A Nanobody Facing an Acidic Loop: Questions on Side Chains and Their Neighbours

How does a small protein hold a surface where opposite charges sit almost side by side? The site considered here has a loop carrying two neighbouring acids and a proline, a second loop offering an asparagine, a valine and a tryptophan, and nearby strands bearing arginines, tyrosines and glycines. A binder has to answer the acids with positive or hydrogen-bonding groups, cover the exposed greasy and aromatic surface, and avoid pushing its own positive charges against the target's.

The target is the DNA topoisomerase IB N-terminal domain-containing protein from Enhygromyxa salina, and the binder is a nanobody, a single antibody domain that makes contact mainly through three loops, CDR1, CDR2 and CDR3. Every structure and every outcome described here is computed by a predictive model, and none has been tested at the bench.

Target sequence: MSPKRSRESSHALLLRNDPQLAAACAGLRYVNAEEPGLGRRRHRRGFGYYDESGVHIETAQIKQRINALAIPPAWTNVWICADARGHVQATGYDDRGRKQYTNHSDWVAVRDRAKFPKLD
Starting nanobody sequence: EVQLVESGGGLVQAGGSLRLSCVASGIDFSLNTMAWYRQPPGNERDWVATITRSRPKYADSVKGRFTVSRDNAKNTLYLQMNSLEPEDTATYYCWDRADVIWGQGTLVTVSS

Predicted complex (target, then binder):
Amino acid sequence: MSPKRSRESSHALLLRNDPQLAAACAGLRYVNAEEPGLGRRRHRRGFGYYDESGVHIETAQIKQRINALAIPPAWTNVWICADARGHVQATGYDDRGRKQYTNHSDWVAVRDRAKFPKLD
Amino acid sequence: EVQLVESGGGLVQAGGSLRLSCVASGIDFSLNTMAWYRQPPGNERDWVATITRSRPKYADSVKGRFTVSRDNAKNTLYLQMNSLEPEDTATYYCWDRADVIWGQGTLVTVSS
């Protein structure tokens, strides 16, 4: 009796078996969202953003990157990757207490290729 | 003003135990994601454990030996460290993700 075979794509297999290599192949760093990162604190007039040392971020380019992530206002305990090339760019907790992720757009592309494989 | 103050560090023999405390003032502690990090001498700061509400997570190097917990009535985060090894020697820092603030650290030295 032959073992059951999976028709998993090469992209899906790589992503499952070696996600660090999958990220590196896409020009990304596979990050641990538990490493220190940037923070978001609620203020009277929206949000302030803070670097890894807890200092308020004034740099327009960094704030522009964060704004482009479109991190939901309802998320709490927000972590933002300090590295623009991290495969996960932000995490937070929704109003149900579930952990949520904002992926780098190039990481979304890696995951999409694994779902909808194409011939090499 | 939000402040985090760690305590409970010291010198301990390998195989021993210590309990670290981090007292927070000026915040609503109960919903915050709180974490412990450590910085070994001459090295970068490494993640140790995180707790969101009552749900802990641990670095592989400490899993089964360390326990993170919180007492919301005392606004205090704890790290119970058992079966300590010399590799656990570091300055231990408390982190409040929601308020984006670090404590000043408490030194743990584990002798062989």
């Amino acid at each position: 009796m032959s073992p059951k075979r999976s028709r998993e794509s090469s992209h899906a297999l790589l992503l499952r078996n070696d996600p660090q290599l999958a990220a590196a192949c896409a020009g990304l760093r596979y990050v641990n969202a538990e490493e220190p990162g940037l923070g978001r604190r609620r203020h009277r007039r929206g949000f302030g953003y803070y670097d890894e040392s807890g200092v308020h971020i004034e740099t327009a380019q960094i704030k522009q990157r964060i704004n482009a992530l479109a991190i939901p206002p309802a998320w709490t305990n927000v972590w933002i990757c300090a590295d623009a090339r991290g495969h996960v760019q932000a995490t937070g907790y929704d109003d149900r207490g579930r952990k949520q992720y904002t992926n780098h757009s190039d990481w979304v592309a890696v995951r999409d290729r694994a779902k909808f494989p194409k011939l090499d | 003003e939000v402040q985090l103050v760690e305590s409970g560090g010291g010198l301990v023999q390998a195989g021993g135990s210590l309990r670290l405390s981090c007292v927070a003032s000026g915040i609503d502690f109960s919903l915050n994601t709180m974490a412990w990090y450590r910085q070994p001498p001459g090295n970068e700061r490494d993640w140790v454990a995180t707790i969101t509400r009552s749900r802990p997570k641990y670095a592989d190097s400490v899993k089964g030996r360390f326990t993170v917990s919180r007492d919301n009535a005392k606004n205090t985060l704890y790290l119970q460290m058992n079966s300590l090894e010399p590799e656990d020697t570091a300055t231990y820092y408390c982190w409040d993700r929601a308020d984006v603030i670090w404590g000043q650290g408490t030194l743990v030295t584990v002798s062989s």

Residues are counted straight along each chain, not by an antibody numbering scheme. In the starting model, the nanobody's Arg97, in CDR3, forms a salt bridge with the target's Glu34 and lies against the target's Asn77, Val78 and Trp79. Thr50 and Lys57, in and beside CDR2, also engage Glu34. In CDR1, Leu31 and Thr33 both hydrogen-bond to Asn77 through their backbones. Asp99 does the same to the target's Arg41, while Val100 rests on Gly39 and Tyr50. This starting design is the first incumbent, the design that each mutant must beat.

What happens if three nanobody residues change together: Thr33 to Ser in CDR1, and Ala98 to Ile and Val100 to Ala in CDR3? The mutant is predicted to weaken binding greatly, so the incumbent stays. Before the change, Thr33 contacts Asn77 through both backbone and side chain, Ala98 only grazes Arg40, Arg41 and Asn77, and Val100 covers Gly39 and Tyr50. The model finds no dependable bound arrangement for the mutant, so its new contacts cannot be read. One plausible inference is that alanine, smaller than valine, covers less of Gly39 and Tyr50, but the three mutations cannot be separated.

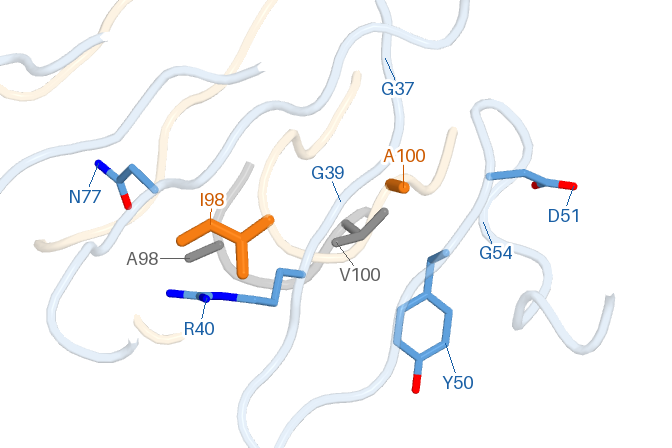
Close-up of Val100 to Ala and Ala98 to Ile, with the old side chains gray, the new ones orange and the target's residues blue, including Gly39, Arg40, Tyr50 and Asn77. Only one of the repeated predictions is pictured each time, with dashes for its possible hydrogen bonds; the discussion ignores those that don't recur across predictions.

What if Leu31 becomes Ile in CDR1 while, in CDR3, Arg97 becomes Asn and Asp99 becomes Glu? This is a much poorer predicted binder, and the starting design remains the incumbent. At stake are the backbone bonds from positions 31 and 99 to Asn77 and Arg41, along with Arg97's salt bridge to Glu34 and its broad contact with Asn77, Val78 and Trp79. Again no trustworthy placement emerges. Asparagine carries no charge, so it cannot form that salt bridge; this probably contributes, though the other two mutations share the result.

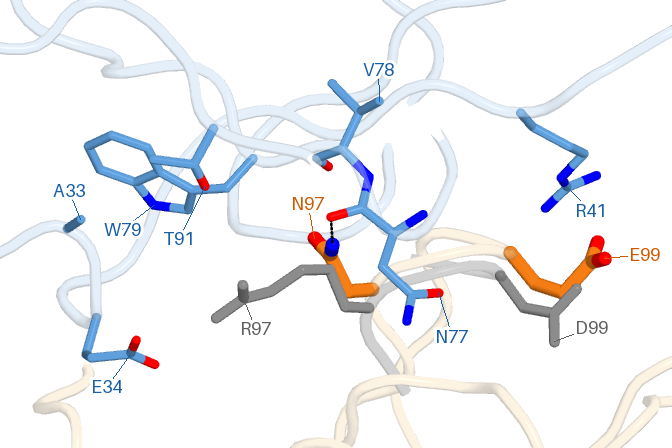
Close-up of Arg97 to Asn and Asp99 to Glu, with target residues including Glu34, Arg41, Asn77, Val78 and Trp79.

Now take position 31 by itself. What does Leu31 to Ser do to the incumbent? It is predicted to strengthen binding, and Ser31 is carried forward. The listed contact is the same before and after: the backbone of residue 31 hydrogen-bonds to the target's Asn77. No new side-chain contact accounts for the gain. A cautious inference is that a small polar side chain suits this exposed stretch of CDR1 better than a greasy one with no target surface to cover.

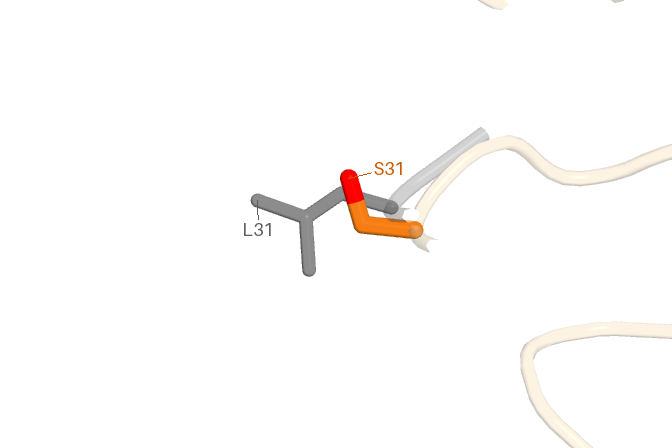
Close-up of Leu31 to Ser, where no target residue lies close enough to be drawn.

With Ser31 in place, what follows from pairing Thr33 to Val in CDR1 with Asp99 to Asn in CDR3? The pair makes a better predicted binder and becomes the incumbent. Val33 keeps the backbone bond to Asn77 and the contact with that residue, and now also touches the target's Tyr93. Asp99 only brushes Arg41 in the previous incumbent, whereas Asn99 hydrogen-bonds to it through its backbone. Nearby, Ala98 gains a backbone bond to Asn77 as Ser31 loses its own. Valine's nonpolar side chain may suit the aromatic Tyr93 better than threonine's, but the two mutations arrive together and neither can claim the gain.

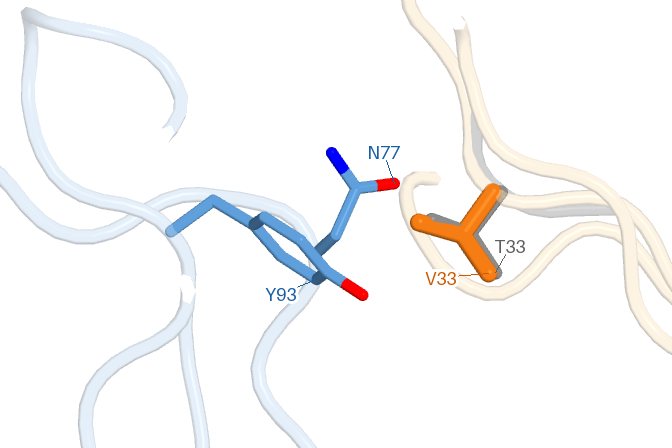
Close-up of Thr33 to Val, with the target's Asn77 and Tyr93.

Could more greasy bulk help, with Val33 to Ile in CDR1 and Arg97 to Leu in CDR3? The double mutant is predicted to weaken binding greatly, and the incumbent keeps Val33 and Arg97. Val33 had been resting against Asn77 and Tyr93, and Arg97 had been bridging to Glu34 while covering Asn77, Val78 and Trp79. The model settles on no reliable arrangement for the replacement pair. Leucine can offer greasy contact but no charge for Glu34, a likely part of the loss; how much the isoleucine matters is unknown.

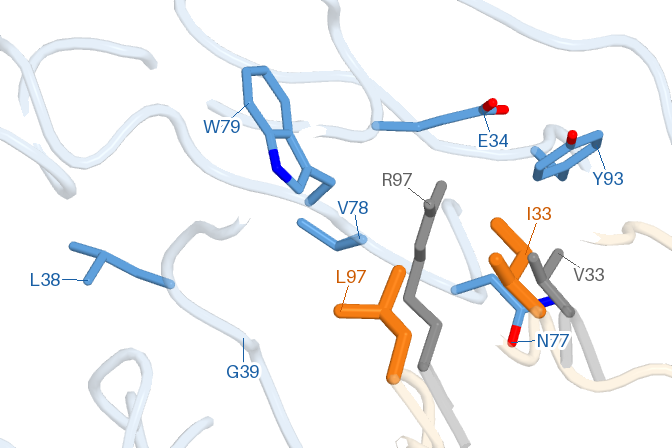
Close-up of Arg97 to Leu and Val33 to Ile, with target residues including Glu34, Asn77, Val78, Trp79 and Tyr93.

What if CDR3 is given an aromatic ring instead, through Arg97 to Tyr, along with Asn99 to Leu? This mutant is a much poorer predicted binder, so nothing changes in the incumbent. The old residues supply the salt bridge to Glu34, the cover over Asn77, Val78 and Trp79, and a backbone bond to Arg41. No dependable contacts replace them in the model. Tyrosine could in principle lie against Trp79, but it has no positive charge to offer Glu34, which may be why it fails to stand in for arginine. The leucine at 99 clouds the verdict.

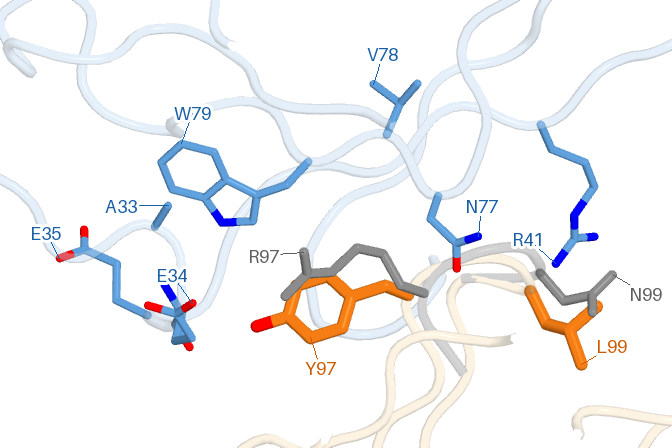
Close-up of Arg97 to Tyr and Asn99 to Leu, with target residues including Ala33, Glu34, Arg41, Asn77 and Trp79.

Back in CDR1, what does Asn32 to Arg do when made alone? It is predicted to weaken binding greatly, and Asn32 is retained. The surprise is how little the local contact changes: both asparagine and arginine merely graze the target's Asn77. Around them, Ser31 regains its backbone bond to Asn77, while Ala98 gives up its backbone bond there and rests against the same residue instead. These shifts do not explain so large a loss.

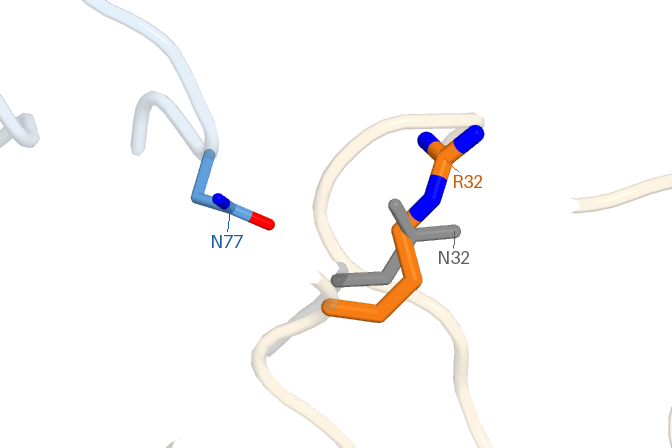
Close-up of Asn32 to Arg, with the target's Asn77.

And Pro56 to Thr, in CDR2? Binding is predicted to stay about the same, and the incumbent keeps Pro56. Neither side chain has a lasting contact with the target, so the flat result is easy to accept: a residue that touches nothing has little direct influence on the interface.

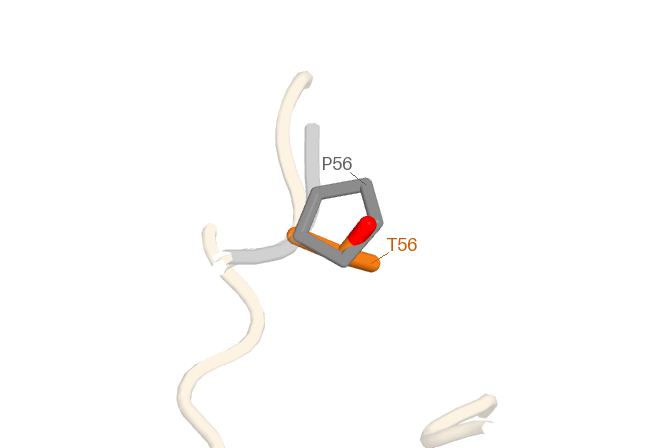
Close-up of Pro56 to Thr, where no target residue lies close enough to be drawn.

How much can CDR3 be trimmed, with Arg97 to Ala and Asn99 to Ser? The trimmed mutant is a much poorer predicted binder, and it is set aside. Arg97 again stands to lose its salt bridge with Glu34 and its contact with Asn77, Val78 and Trp79, and Asn99 its backbone bond to Arg41. The mutant's own placement is too uncertain to interpret. Alanine has neither the charge nor the length of arginine, a reasonable partial explanation, although serine at 99 may also contribute.

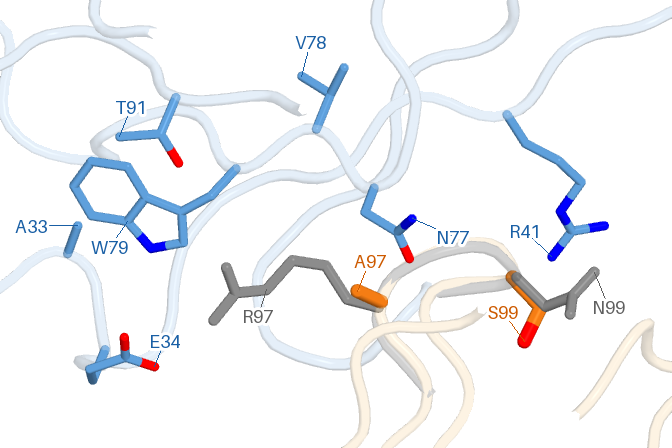
Close-up of Arg97 to Ala and Asn99 to Ser, laid onto the earlier design's pose, with target residues including Glu34, Arg41, Asn77, Val78 and Trp79.

What if Asn32 to Arg is combined with two CDR2 mutations, Arg55 to Ser and Pro56 to Thr? The triple mutant is predicted to strengthen binding and becomes the incumbent. Arg55 has no lasting target contact, whereas Ser55 hydrogen-bonds to Glu34, and Thr56 now brushes that same acid. Arg32 still only grazes Asn77, but Ser31 regains its backbone bond there. The framework moves too: Trp47 shifts from Glu34 to Glu35 and Pro36, and Tyr37 loses its side-chain bond to the backbone of Glu34 and its contact with Pro36. Serine's small polar side chain plausibly suits the acid, but Arg55 to Ser has not been tried alone. Since Asn32 to Arg hurt an earlier incumbent and Pro56 to Thr left it level, the effect depends on the combination.

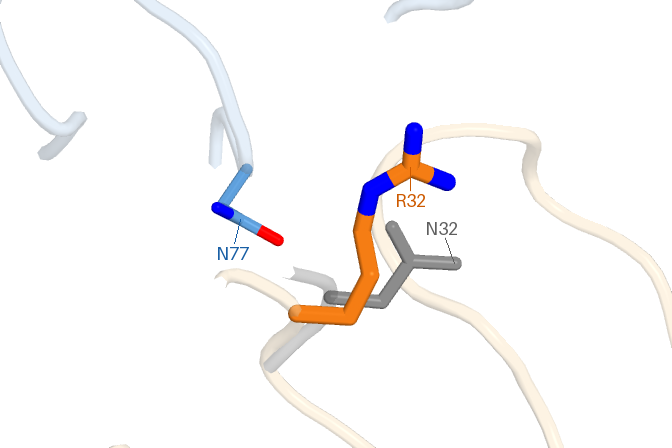
Close-up of Asn32 to Arg, with the target's Asn77.

Does the positive charge at position 53 of CDR2 matter, if Arg53 becomes Gln? The mutant is predicted to bind about as well as the incumbent, which stays as it is. Arg53 lightly touches the target's Gly97, and Gln53 does the same. It seems that charge is not essential here, since an uncharged polar side chain of similar reach serves equally well.

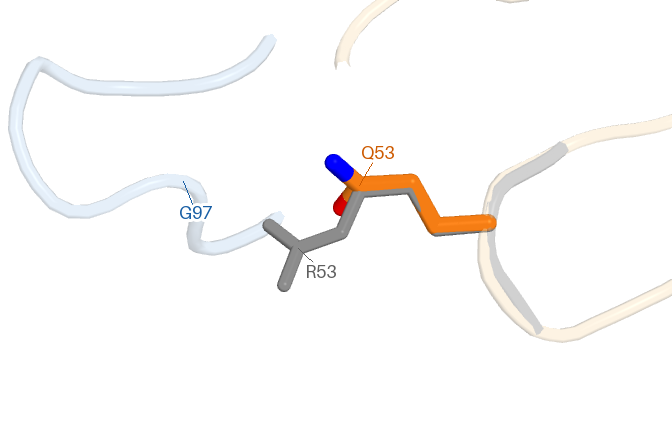
Close-up of Arg53 to Gln, with the target's Gly97.

What if tyrosine is placed in two loops at once, with Ser31 to Tyr in CDR1 and Arg97 to Tyr in CDR3? This is a much poorer predicted binder, and both original residues remain. In the present incumbent, Arg97's side chain hydrogen-bonds to the backbone of Ala33 while still covering Asn77, Val78 and Trp79, and Ser31 holds Asn77 through its backbone. No firm arrangement is predicted for the mutant. Tyrosine is bulky at 31 and uncharged at 97, and either change could be to blame.

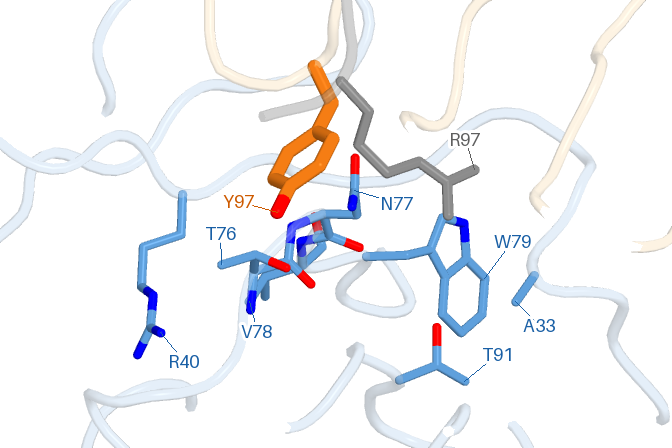
Close-up of Arg97 to Tyr, laid onto the earlier design's pose, with target residues including Ala33, Asn77, Val78 and Trp79.

If glutamine is tolerated at 53, is glycine, in Arg53 to Gly? Here the mutant is predicted to weaken binding greatly, and Arg53 stays. The light touch on Gly97 disappears. Tyr37 and Trp47 return to their older contacts with Glu34 and Pro36, and Thr50 loses its side-chain bond to the backbone of Glu34. Glycine has no side chain to reach the target, which fits the contrast with glutamine, though losing one light contact hardly seems enough to explain the size of the drop.

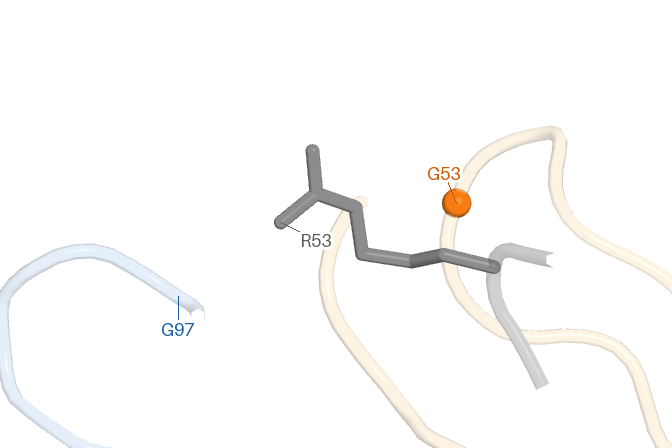
Close-up of Arg53 to Gly, with the target's Gly97.

Can another positive residue do the work at position 97, through Arg97 to Lys? No: this single mutation makes a much poorer predicted binder, and arginine is kept. Lys97 still touches Trp79, but the bond to the backbone of Ala33 and the contacts with Asn77 and Val78 are gone. It also sits near the target's Lys99, where like charges should repel. Positive charge alone therefore appears insufficient; arginine's larger, flatter head group may be better suited to contacting several residues at once.

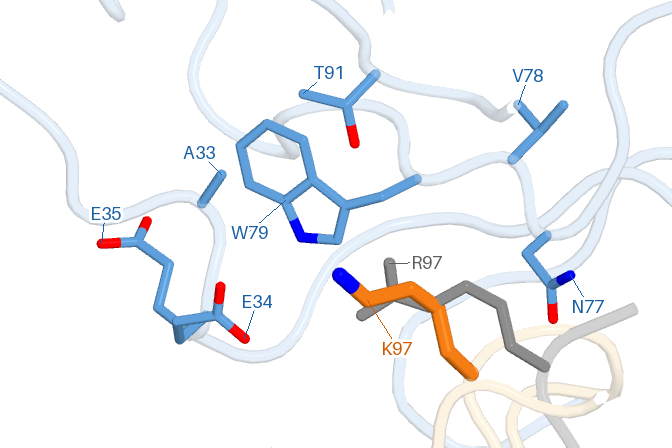
Close-up of Arg97 to Lys, with target residues including Ala33, Glu34, Asn77, Val78 and Trp79.

What if position 32 goes back, Arg32 to Asn, while Ser55 and Thr56 remain? The reversal is predicted to weaken binding, plainly though not drastically, and Arg32 stays. Both residues only graze Asn77, so direct contact does not separate them. Elsewhere, Ser31 loses its backbone bond to Asn77, and Tyr37 and Trp47 return to their older contacts with Glu34 and Pro36. Arginine thus helps in this setting after hurting in an earlier one, a reminder that a mutation's value depends on its surroundings.

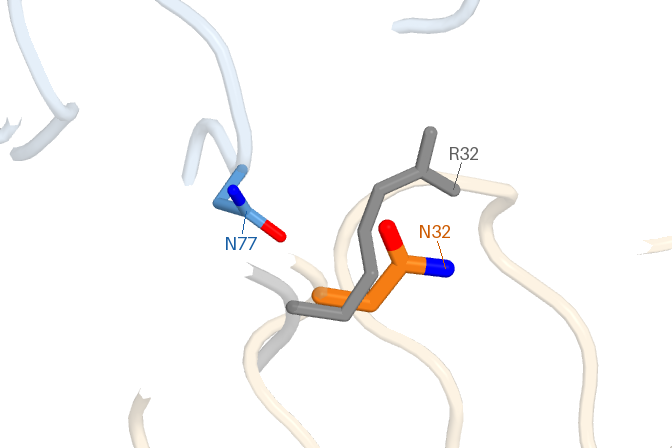
Close-up of Arg32 to Asn, with the target's Asn77.

What do three changes bring: Val33 to Phe in CDR1, with Thr52 to His and Ser55 to Ala in CDR2? The mutant is predicted to weaken binding greatly, and the incumbent holds. Phe33 still touches Asn77 and Tyr93 but loses the backbone bond to Asn77. His52 contacts Tyr93 where Thr52 rested on Glu34, and Ala55 makes no lasting contact where Ser55 had bonded to Glu34. Alanine lacks the polar group needed for that bond, a likely contributor, but the three effects remain tangled.

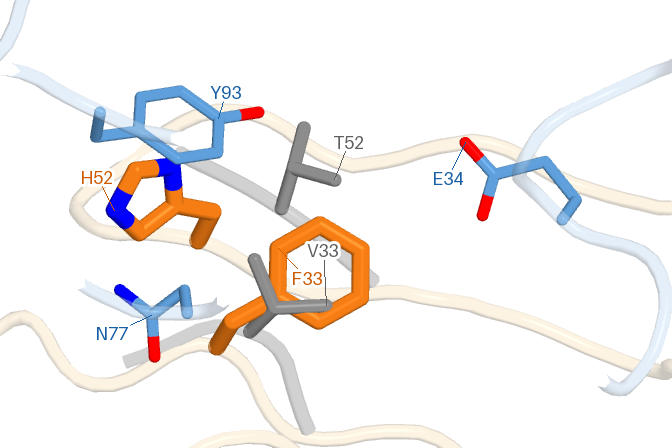
Close-up of Val33 to Phe and Thr52 to His, with the target's Glu34, Asn77 and Tyr93.

The incumbent now stands as the overall best, predicted to bind far better than the starting design. It carries Ser31, Arg32, Val33, Ser55, Thr56 and Asn99.

Final nanobody sequence: EVQLVESGGGLVQAGGSLRLSCVASGIDFSSRVMAWYRQPPGNERDWVATITRSSTKYADSVKGRFTVSRDNAKNTLYLQMNSLEPEDTATYYCWDRANVIWGQGTLVTVSS

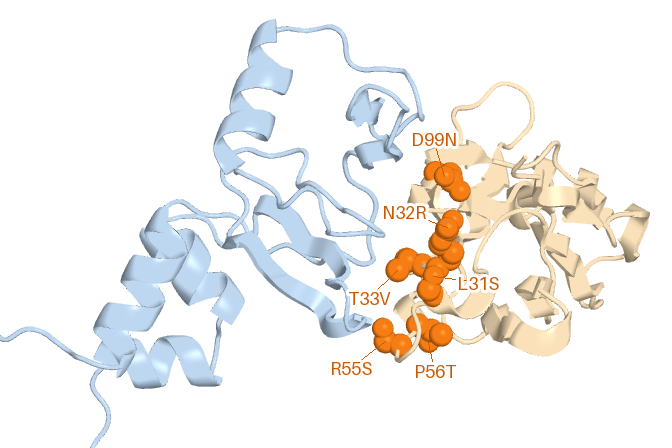
The whole final complex, with the target pale blue, the nanobody pale orange and the side chains that differ from the start shown as orange spheres.

What, then, does this target want from a binder? The predictions favor an arginine at 97 above all. It reaches the acidic loop around Ala33 and Glu34 while covering Asn77, Val78 and Trp79. Every replacement tried there accompanies a large predicted loss, although only lysine is tested alone. At 31, a small polar serine is favored over leucine. At 33, valine suits the ground between Asn77 and Tyr93, while serine, isoleucine and phenylalanine appear only in losing combinations, so their individual effects remain open. Asn99 keeps a backbone bond to Arg41, but its gain is shared with Val33.

In CDR2, a small hydrogen-bonding residue such as Ser55 looks well matched to Glu34, again with credit shared. Position 53 tolerates arginine or glutamine but not glycine, and Arg32 is favored only alongside the newer CDR2 residues. Val100, over Gly39 and Tyr50, is best left alone until it is tested singly. The predictions advise against giving up arginine at 97, placing lysine there near the target's Lys99, or stripping position 53 to glycine, and against assuming that a mutation that fails in one setting must fail in the next.